# Mutating an antibody against a Brevibacillus thioredoxin family protein

The target is a thioredoxin family protein from Brevibacillus: MEELSRTSIANILDPASSGKAAVFIYTPLCGTCKLAARMLEIVEQMLPGLPLYQVNINAMPELAEKWQVTSVPGLYLVERGVIAEKHFALHSVDFLYQQLKSFF

The starting antibody Fv, with each chain numbered sequentially: VH: EVKLVESGGGLVQPGGSLKLSCATSGFTFSSHSFYWVRQNSEKRLEWVAFILSVGSYTFYADIVKGRFTISRDNAKNTLYLQMSRLKSEDTAMYYCTRYEVLEIDPDDYVPVLADWGQGTLVTVSA VL: DIQMTQTTSSLSASLGDRVTISCRASQDVLDLVNWYQQKPDGTVKLLIFYTDFLHSGVPSRFSGSGSGTDYSLTISNLEQEDIATYFCQQVDYVSPTFGGGTKLEIL

A model of the two together, with the target as the first chain:
């Protein structure tokens, strides 16, 4: 998964220019975040070419404020700068595959 | 009661083939993912193959890639492992295991190997 | 991959004793450790998940602890049914790895 830069996030948040994107929110030293990241890496191999990003929320507190992030891990599905879906129960590759496949 | 029963093990010569089966009951088979895990004579456990509940996606340990095939028949509630080009290092007790996730906090889950069969012995010897 | 090492391969204790079984990971595993019991007949059961969560139906005399690279399973007030081999497992999606096991015998 590509780490989300401030330039890339500006494009994702822009309602006029952005399509669909998925953003995985994590922190370092989080066991369940490590698992979720591993699951999403597998889904990325199953669905190549998805605009799937990750962000260490400690390094981007402005996003935490804008999206009201209160827990990790989390998967945010964004369409034209608006959060369409939030997923916190990241319990299996099967689940994540279904959600990402149907959204994109 | 969750039940998994392996069968199809036996004695085979190097280069031979076997097909293992895992018959299941007591849960909705089609909604679960499964591993094959093996235990050698030194009692070491290692995963062999993994199959998802959806999409027929399969994963293999490097040491068995190209030789083993995991498959499932949801109509028969049965998991399979087709083993080909068997080697002496494939000698082991083979278990099927049911993959589960358990909640540790609200919306926070950890995978486990929740249920195991009794195993079926595969011996590869000249 | 992550290696899980159980340096004690066998252990003897008396009924009612408290024993601790150790497991060391080759790198920090962020509490992603499960414990399994294998009875002499080969039956395997989950005991502990995510370091210290007790699986449903497991007696409260079993407990887990640890962090970083060092993890342990403790059995207090040993009972005859606790004769088994105990395995730690690091949690990874797809590629779990296991310790070599610790066989517990009761004198």

All structures and changes in binding described here are computed predictions, not measurements.

## 1. H:L52W + H:D108N

The antibody's heavy and light chains take the prefixes H: and L:, while target residues have none. H:L52 rests against M46, V93 and D94, and H:D108 hydrogen-bonds to T32. With H:L52W + H:D108N, the mutant is predicted to bind far more loosely than the parent sequence.

It has no reliable placement on the target. Tryptophan may be too bulky here, though the lost charge could also matter.

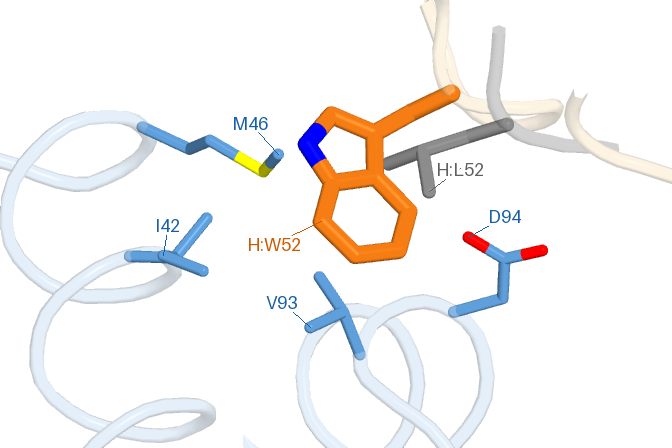
H:L52W beside target I42, M46, V93 and D94, with the old side chain gray, the new one orange and target residues blue. Each close-up shows one of several predicted models, with close polar atoms joined by dashes; the description keeps to bonds found in a majority of the models.

## 2. H:V54N + L:V94L

H:V54 touches D94, and L:V94 touches I42. The H:V54N + L:V94L mutant shows reduced predicted binding.

The leucine still reaches I42, as H:Y57 now does too, but the asparagine makes no lasting contact and H:S33 loses its hydrogen bond to D94. A looser hold around D94 may contribute.

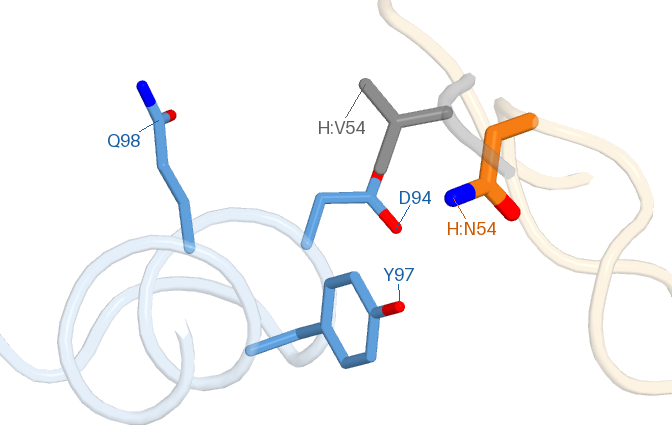
H:V54N with target D94, Y97 and Q98.

## 3. H:Y57S + L:L32Y

H:Y57 lies against M46 and hydrogen-bonds to Y97, while L:L32 meets G31 and L35. When H:Y57S + L:L32Y is applied, binding is expected to weaken sharply.

No convincing bound arrangement emerges. Serine gives up an aromatic surface, and tyrosine may crowd the helix at G31, so either could be responsible.

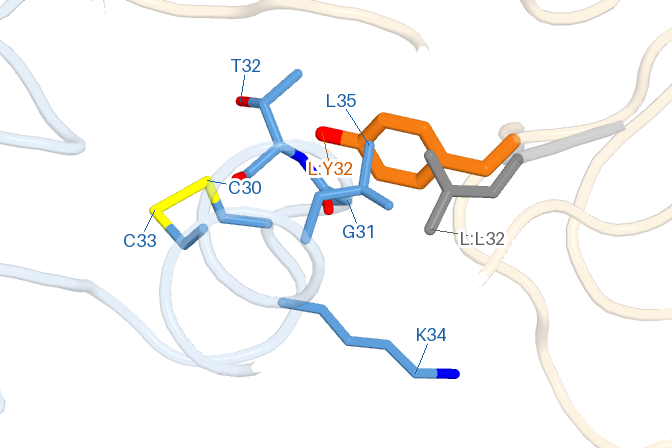
L:L32Y laid onto the parent's pose, beside target residues C30 through L35.

## 4. H:Y109N + L:L32Y

H:Y109N shrinks a ring that contacts A89 and H91, while L:L32Y again enlarges the leucine beside G31 and L35. Predicted binding heads steeply downward.

The new contacts are uncertain. Asparagine probably cannot cover the target loop as tyrosine does, and L:L32Y, shared with mutant 3, is also a suspect.

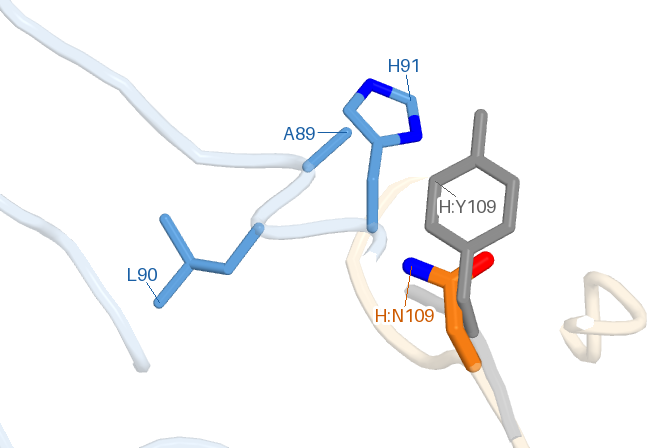
H:Y109N with target A89, L90 and H91.

## 5. H:D107S + L:L30F

H:D107 sits against F88 and A89, and L:L30 against L29, G31 and K34. For H:D107S + L:L30F, the model expects binding to hold about steady, and the parent sequence stays.

Serine keeps only F88, and phenylalanine only K34. Both positions seem able to give up some contact at little cost.

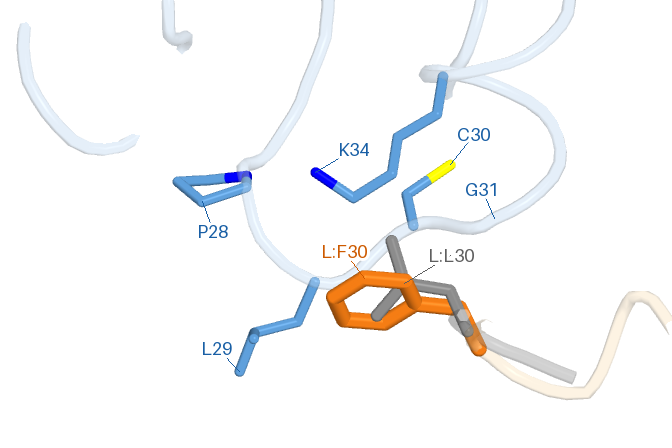
L:L30F with target P28, L29, C30, G31 and K34.

## 6. H:Y109L + L:L32Q

H:Y109L removes the ring beside A89 and H91, and L:L32Q puts a polar amide where leucine meets G31 and L35. With both in place, the antibody is predicted to bind far worse.

The model cannot settle on a complex. Leucine may be a poor substitute for a flat ring, or glutamine a poor partner for hydrophobic L35.

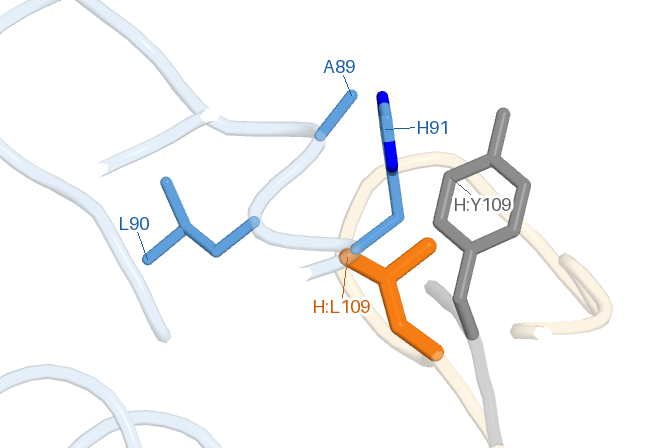
H:Y109L laid onto the parent's pose, near target A89, L90 and H91.

## 7. L:Y93N + L:V94P

L:Y93 nestles against M39, I42 and V93 and hydrogen-bonds to the V93 backbone, while L:V94 touches I42. L:Y93N + L:V94P yields a far looser predicted binder than the parent sequence.

Its position on the target is unresolved. Asparagine likely suits this hydrophobic patch poorly, and proline at L:94 may distort the loop.

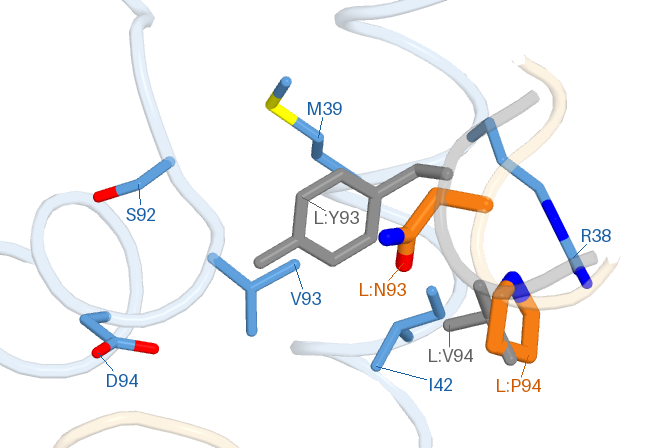
L:Y93N + L:V94P laid onto the parent's pose, near target R38, M39, I42 and V93.

## 8. L:D92T + L:Y93D

L:D92 forms a salt bridge with R38, next to L:Y93 on M39, I42 and V93. The L:D92T + L:Y93D mutant shows greatly reduced binding in the model.

No dependable structure results. In effect the negative charge moves along by one residue, plausibly leaving its arginine partner for a nonpolar surface that cannot compensate it.

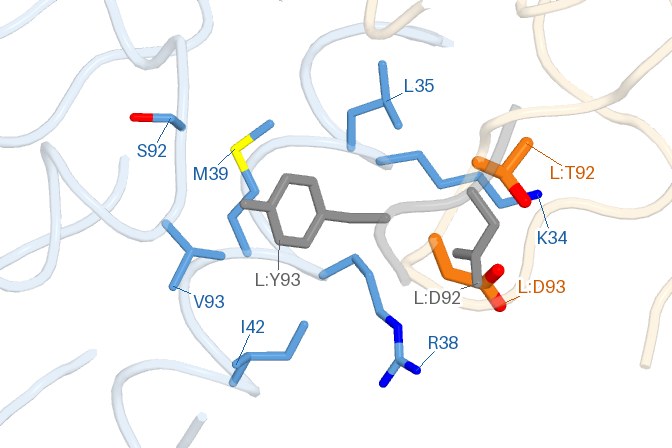
L:D92T + L:Y93D laid onto the parent's pose, near target L35, R38, M39, I42 and V93.

## 9. H:V54P + L:Y93P

H:V54P + L:Y93P replaces the valine touching D94 and the tyrosine on M39, I42 and V93. With these prolines, binding is expected to strengthen greatly, and this mutant becomes the parent sequence.

L:P93 fits against L35, R38, M39 and I42 along one helix, and L:L32 gains K34. A compact, rigid, nonpolar ring may suit that face well enough to do without tyrosine's hydrogen bond. H:P54 makes no stable contact, H:S33 loses its bond to D94, and H:L52 eases off M46 and V93. The contacts therefore point to L:Y93P, though the pair does not isolate it.

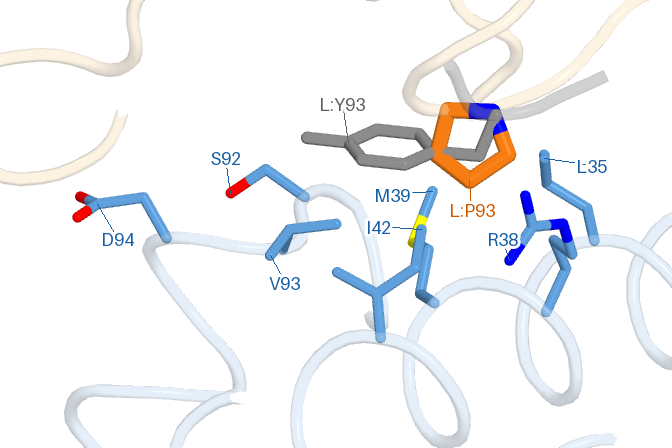
L:Y93P with target L35, R38, M39, I42 and V93.

## 10. H:L52R + H:S53R

H:L52 now only grazes M46 and V93, as H:S53 does D94. H:L52R + H:S53R sends predicted binding sharply downward.

Arginine might seem a good partner for D94, but no credible complex forms. Two long, positive neighbors may be too much to fit beside a hydrophobic patch.

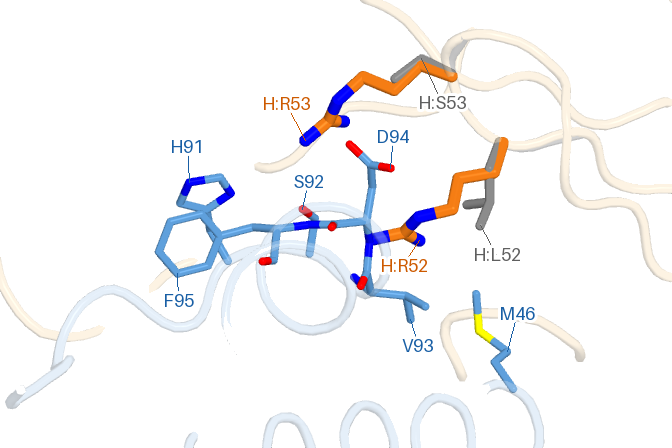
H:L52R + H:S53R laid onto the parent's pose, near target M46, H91, V93 and D94.

## 11. H:P54V + H:G55E

Neither H:P54 nor H:G55 consistently touches the target. For H:P54V + H:G55E, the model expects binding to rise, and both mutations are carried forward.

The restored valine contacts D94 and Y97, with a backbone hydrogen bond to D94. H:E55 hydrogen-bonds to Y97 and forms a salt bridge with K101. H:S33 and the H:S53 backbone regain bonds to D94, and H:L52 returns to M46, although H:Y57 lets go of Y97. The gain plausibly combines a reseated loop with a new charge pair.

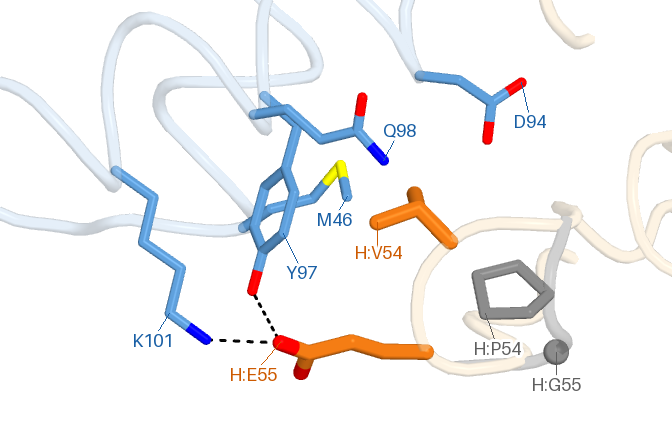
H:P54V + H:G55E near target D94, Y97 and K101, with the old binder laid onto the new pose.

## 12. H:Y57F + H:D107Y

H:Y57 now leans on M46, and H:D107 on F88 and A89. With H:Y57F + H:D107Y in place, the antibody is predicted to bind about the same, and neither mutation is kept.

H:F57 adds Y97, and H:Y107 keeps the aspartate's partners. H:L52 and the H:S53 backbone lose contacts with D94, perhaps offsetting any gain.

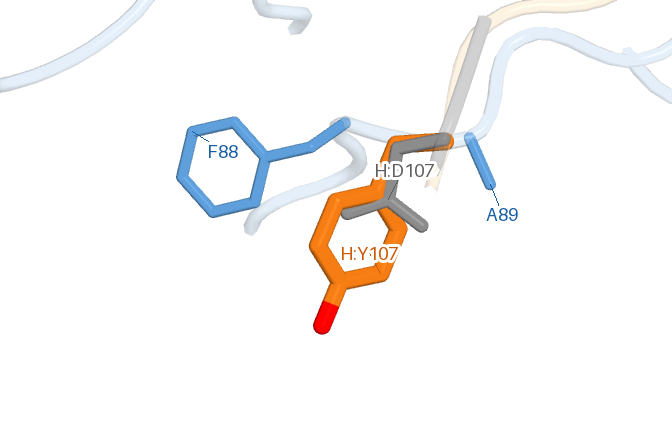
H:D107Y with target F88 and A89.

## 13. H:Y57W + L:Y50S

H:Y57W enlarges the ring on M46, while L:Y50S removes one that just brushes G31 and T32. The result is predicted to bind about as tightly as the parent sequence, which stays.

Tryptophan touches M46 and hydrogen-bonds to Y97, H:V54 gains Q98, and L:S50 has no regular partner. However, H:L52 leaves M46, and H:S53 and H:V54 lose their backbone bonds to D94, suggesting an even trade.

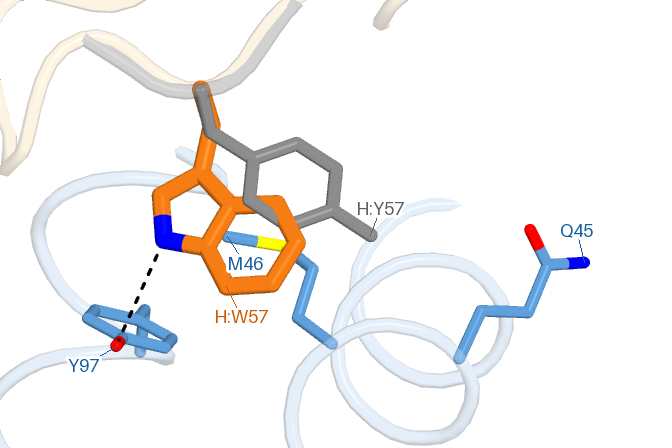
H:Y57W with target Q45, M46 and Y97.

## 14. H:Y57F + H:Y99Q

H:Y57 contacts M46, whereas H:Y99 has no persistent target contact. The H:Y57F + H:Y99Q mutant shows improved predicted binding and becomes the parent sequence.

H:F57 spans M46 and Y97, H:F59 gains M46, and both H:L52 and L:P93 reach V93. Closer hydrophobic packing may explain the gain. Yet H:Y57F brings no net benefit in mutant 12, so H:Q99, also without a target partner, may help in a way the contacts do not reveal.

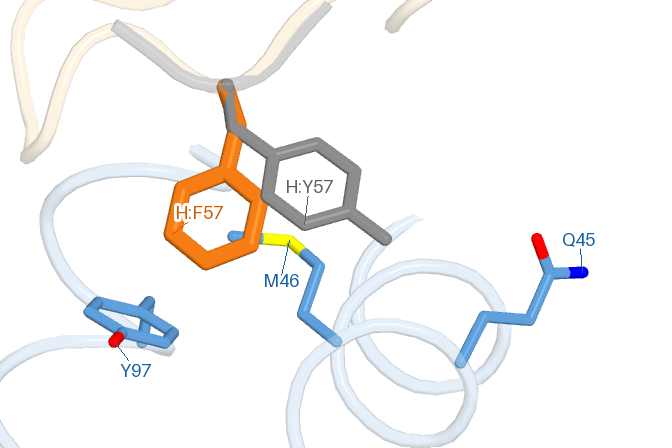
H:Y57F with target Q45, M46 and Y97.

## 15. H:F57I + L:Y50I

H:F57 covers M46 and Y97, and L:Y50 skims G31 and T32. When H:F57I + L:Y50I is applied, modelled binding weakens.

H:I57 keeps the same partners, while L:I50 has no firm contact, so the contacts explain little. A branched side chain may fit less well than a flat ring at either site.

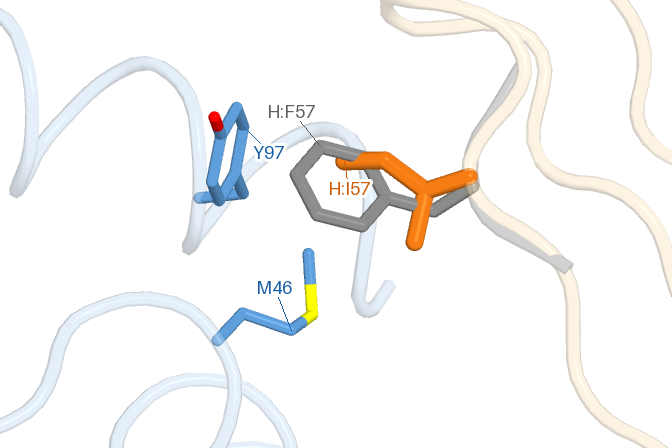
H:F57I with target M46 and Y97.

## 16. L:L30R + L:Y50A

L:L30 lies on L29, G31 and K34, with L:Y50 lightly touching G31 and T32. For L:L30R + L:Y50A, the predicted direction of binding is downward.

Arginine keeps leucine's partners and hydrogen-bonds to the P28 backbone, and H:D108 gains a bond to T32. But L:A50 makes no sustained contact, and L:P93 loses V93. Lost packing, or positive charge near K34, may outweigh the added bonds.

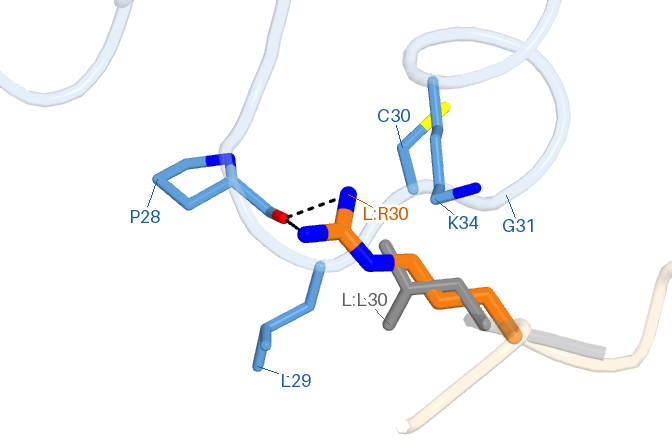
L:L30R with target P28, L29, C30, G31 and K34.

## 17. H:L52E + H:D108Y

H:L52 contacts M46, V93 and D94, and H:D108 touches T32. For H:L52E + H:D108Y, the model expects binding to fall.

H:Y108 keeps T32, adds V72 and P73, and hydrogen-bonds to the V72 backbone. H:E52, however, loses M46 and brings negative charge close to D94, a likely source of repulsion. H:V54 also loses its backbone bond to D94, and the light chain's hold on R38 loosens.

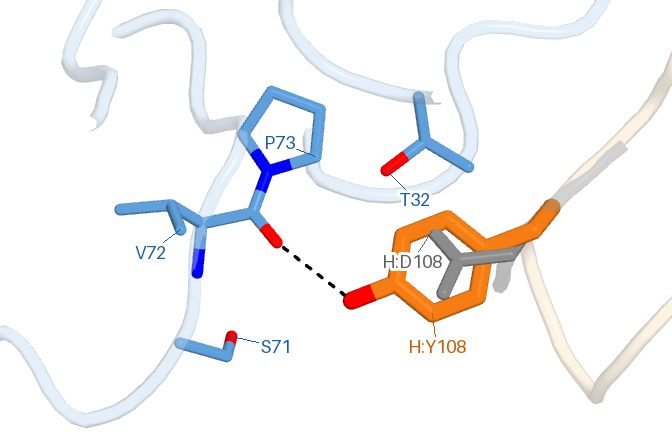
H:D108Y with target T32, S71, V72 and P73.

## The resulting design

The best design is mutant 14, which carries H:G55E + H:Y57F + H:Y99Q + L:Y93P. It has a confidently modelled interface and is predicted to bind far better than the start.

Its sequence: VH: EVKLVESGGGLVQPGGSLKLSCATSGFTFSSHSFYWVRQNSEKRLEWVAFILSVESFTFYADIVKGRFTISRDNAKNTLYLQMSRLKSEDTAMYYCTRQEVLEIDPDDYVPVLADWGQGTLVTVSA VL: DIQMTQTTSSLSASLGDRVTISCRASQDVLDLVNWYQQKPDGTVKLLIFYTDFLHSGVPSRFSGSGSGTDYSLTISNLEQEDIATYFCQQVDPVSPTFGGGTKLEIL

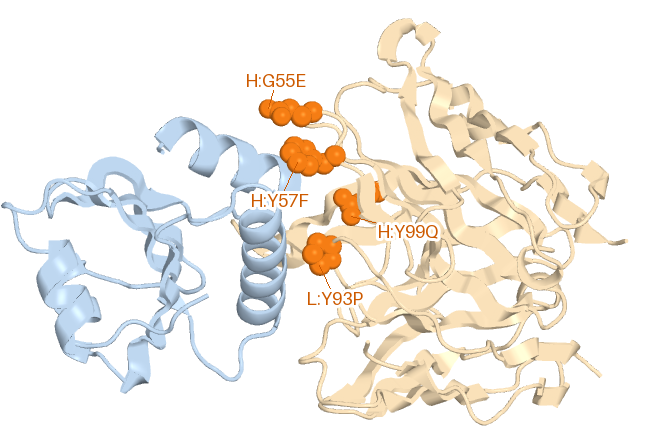
The final complex, with the target pale blue, the binder pale orange and side chains that differ from the start as orange spheres.

## What this target wants from a binder

The predictions favor nonpolar cover for target L35, M39, I42, M46 and V93: proline at L:93 and H:111, leucine at L:32 and H:52, valine at L:94, and aromatic rings at H:57 and H:59. Around that core they favor matched polar partners, with acidic L:D92 and H:E55 facing R38 and K101, and hydrogen bonds to D94 from H:S33, H:S53 and the H:V54 backbone. H:Y109 seems worth keeping against H91, while H:107 appears tolerant.

Because the mutations come in pairs, the warnings are inferences. The predictions disfavor charge or great bulk at H:52, tyrosine or glutamine at L:32, asparagine or aspartate at L:93, and losing the ring at H:109. They also suggest avoiding new hydrogen bonds at the rim that come at the cost of core packing.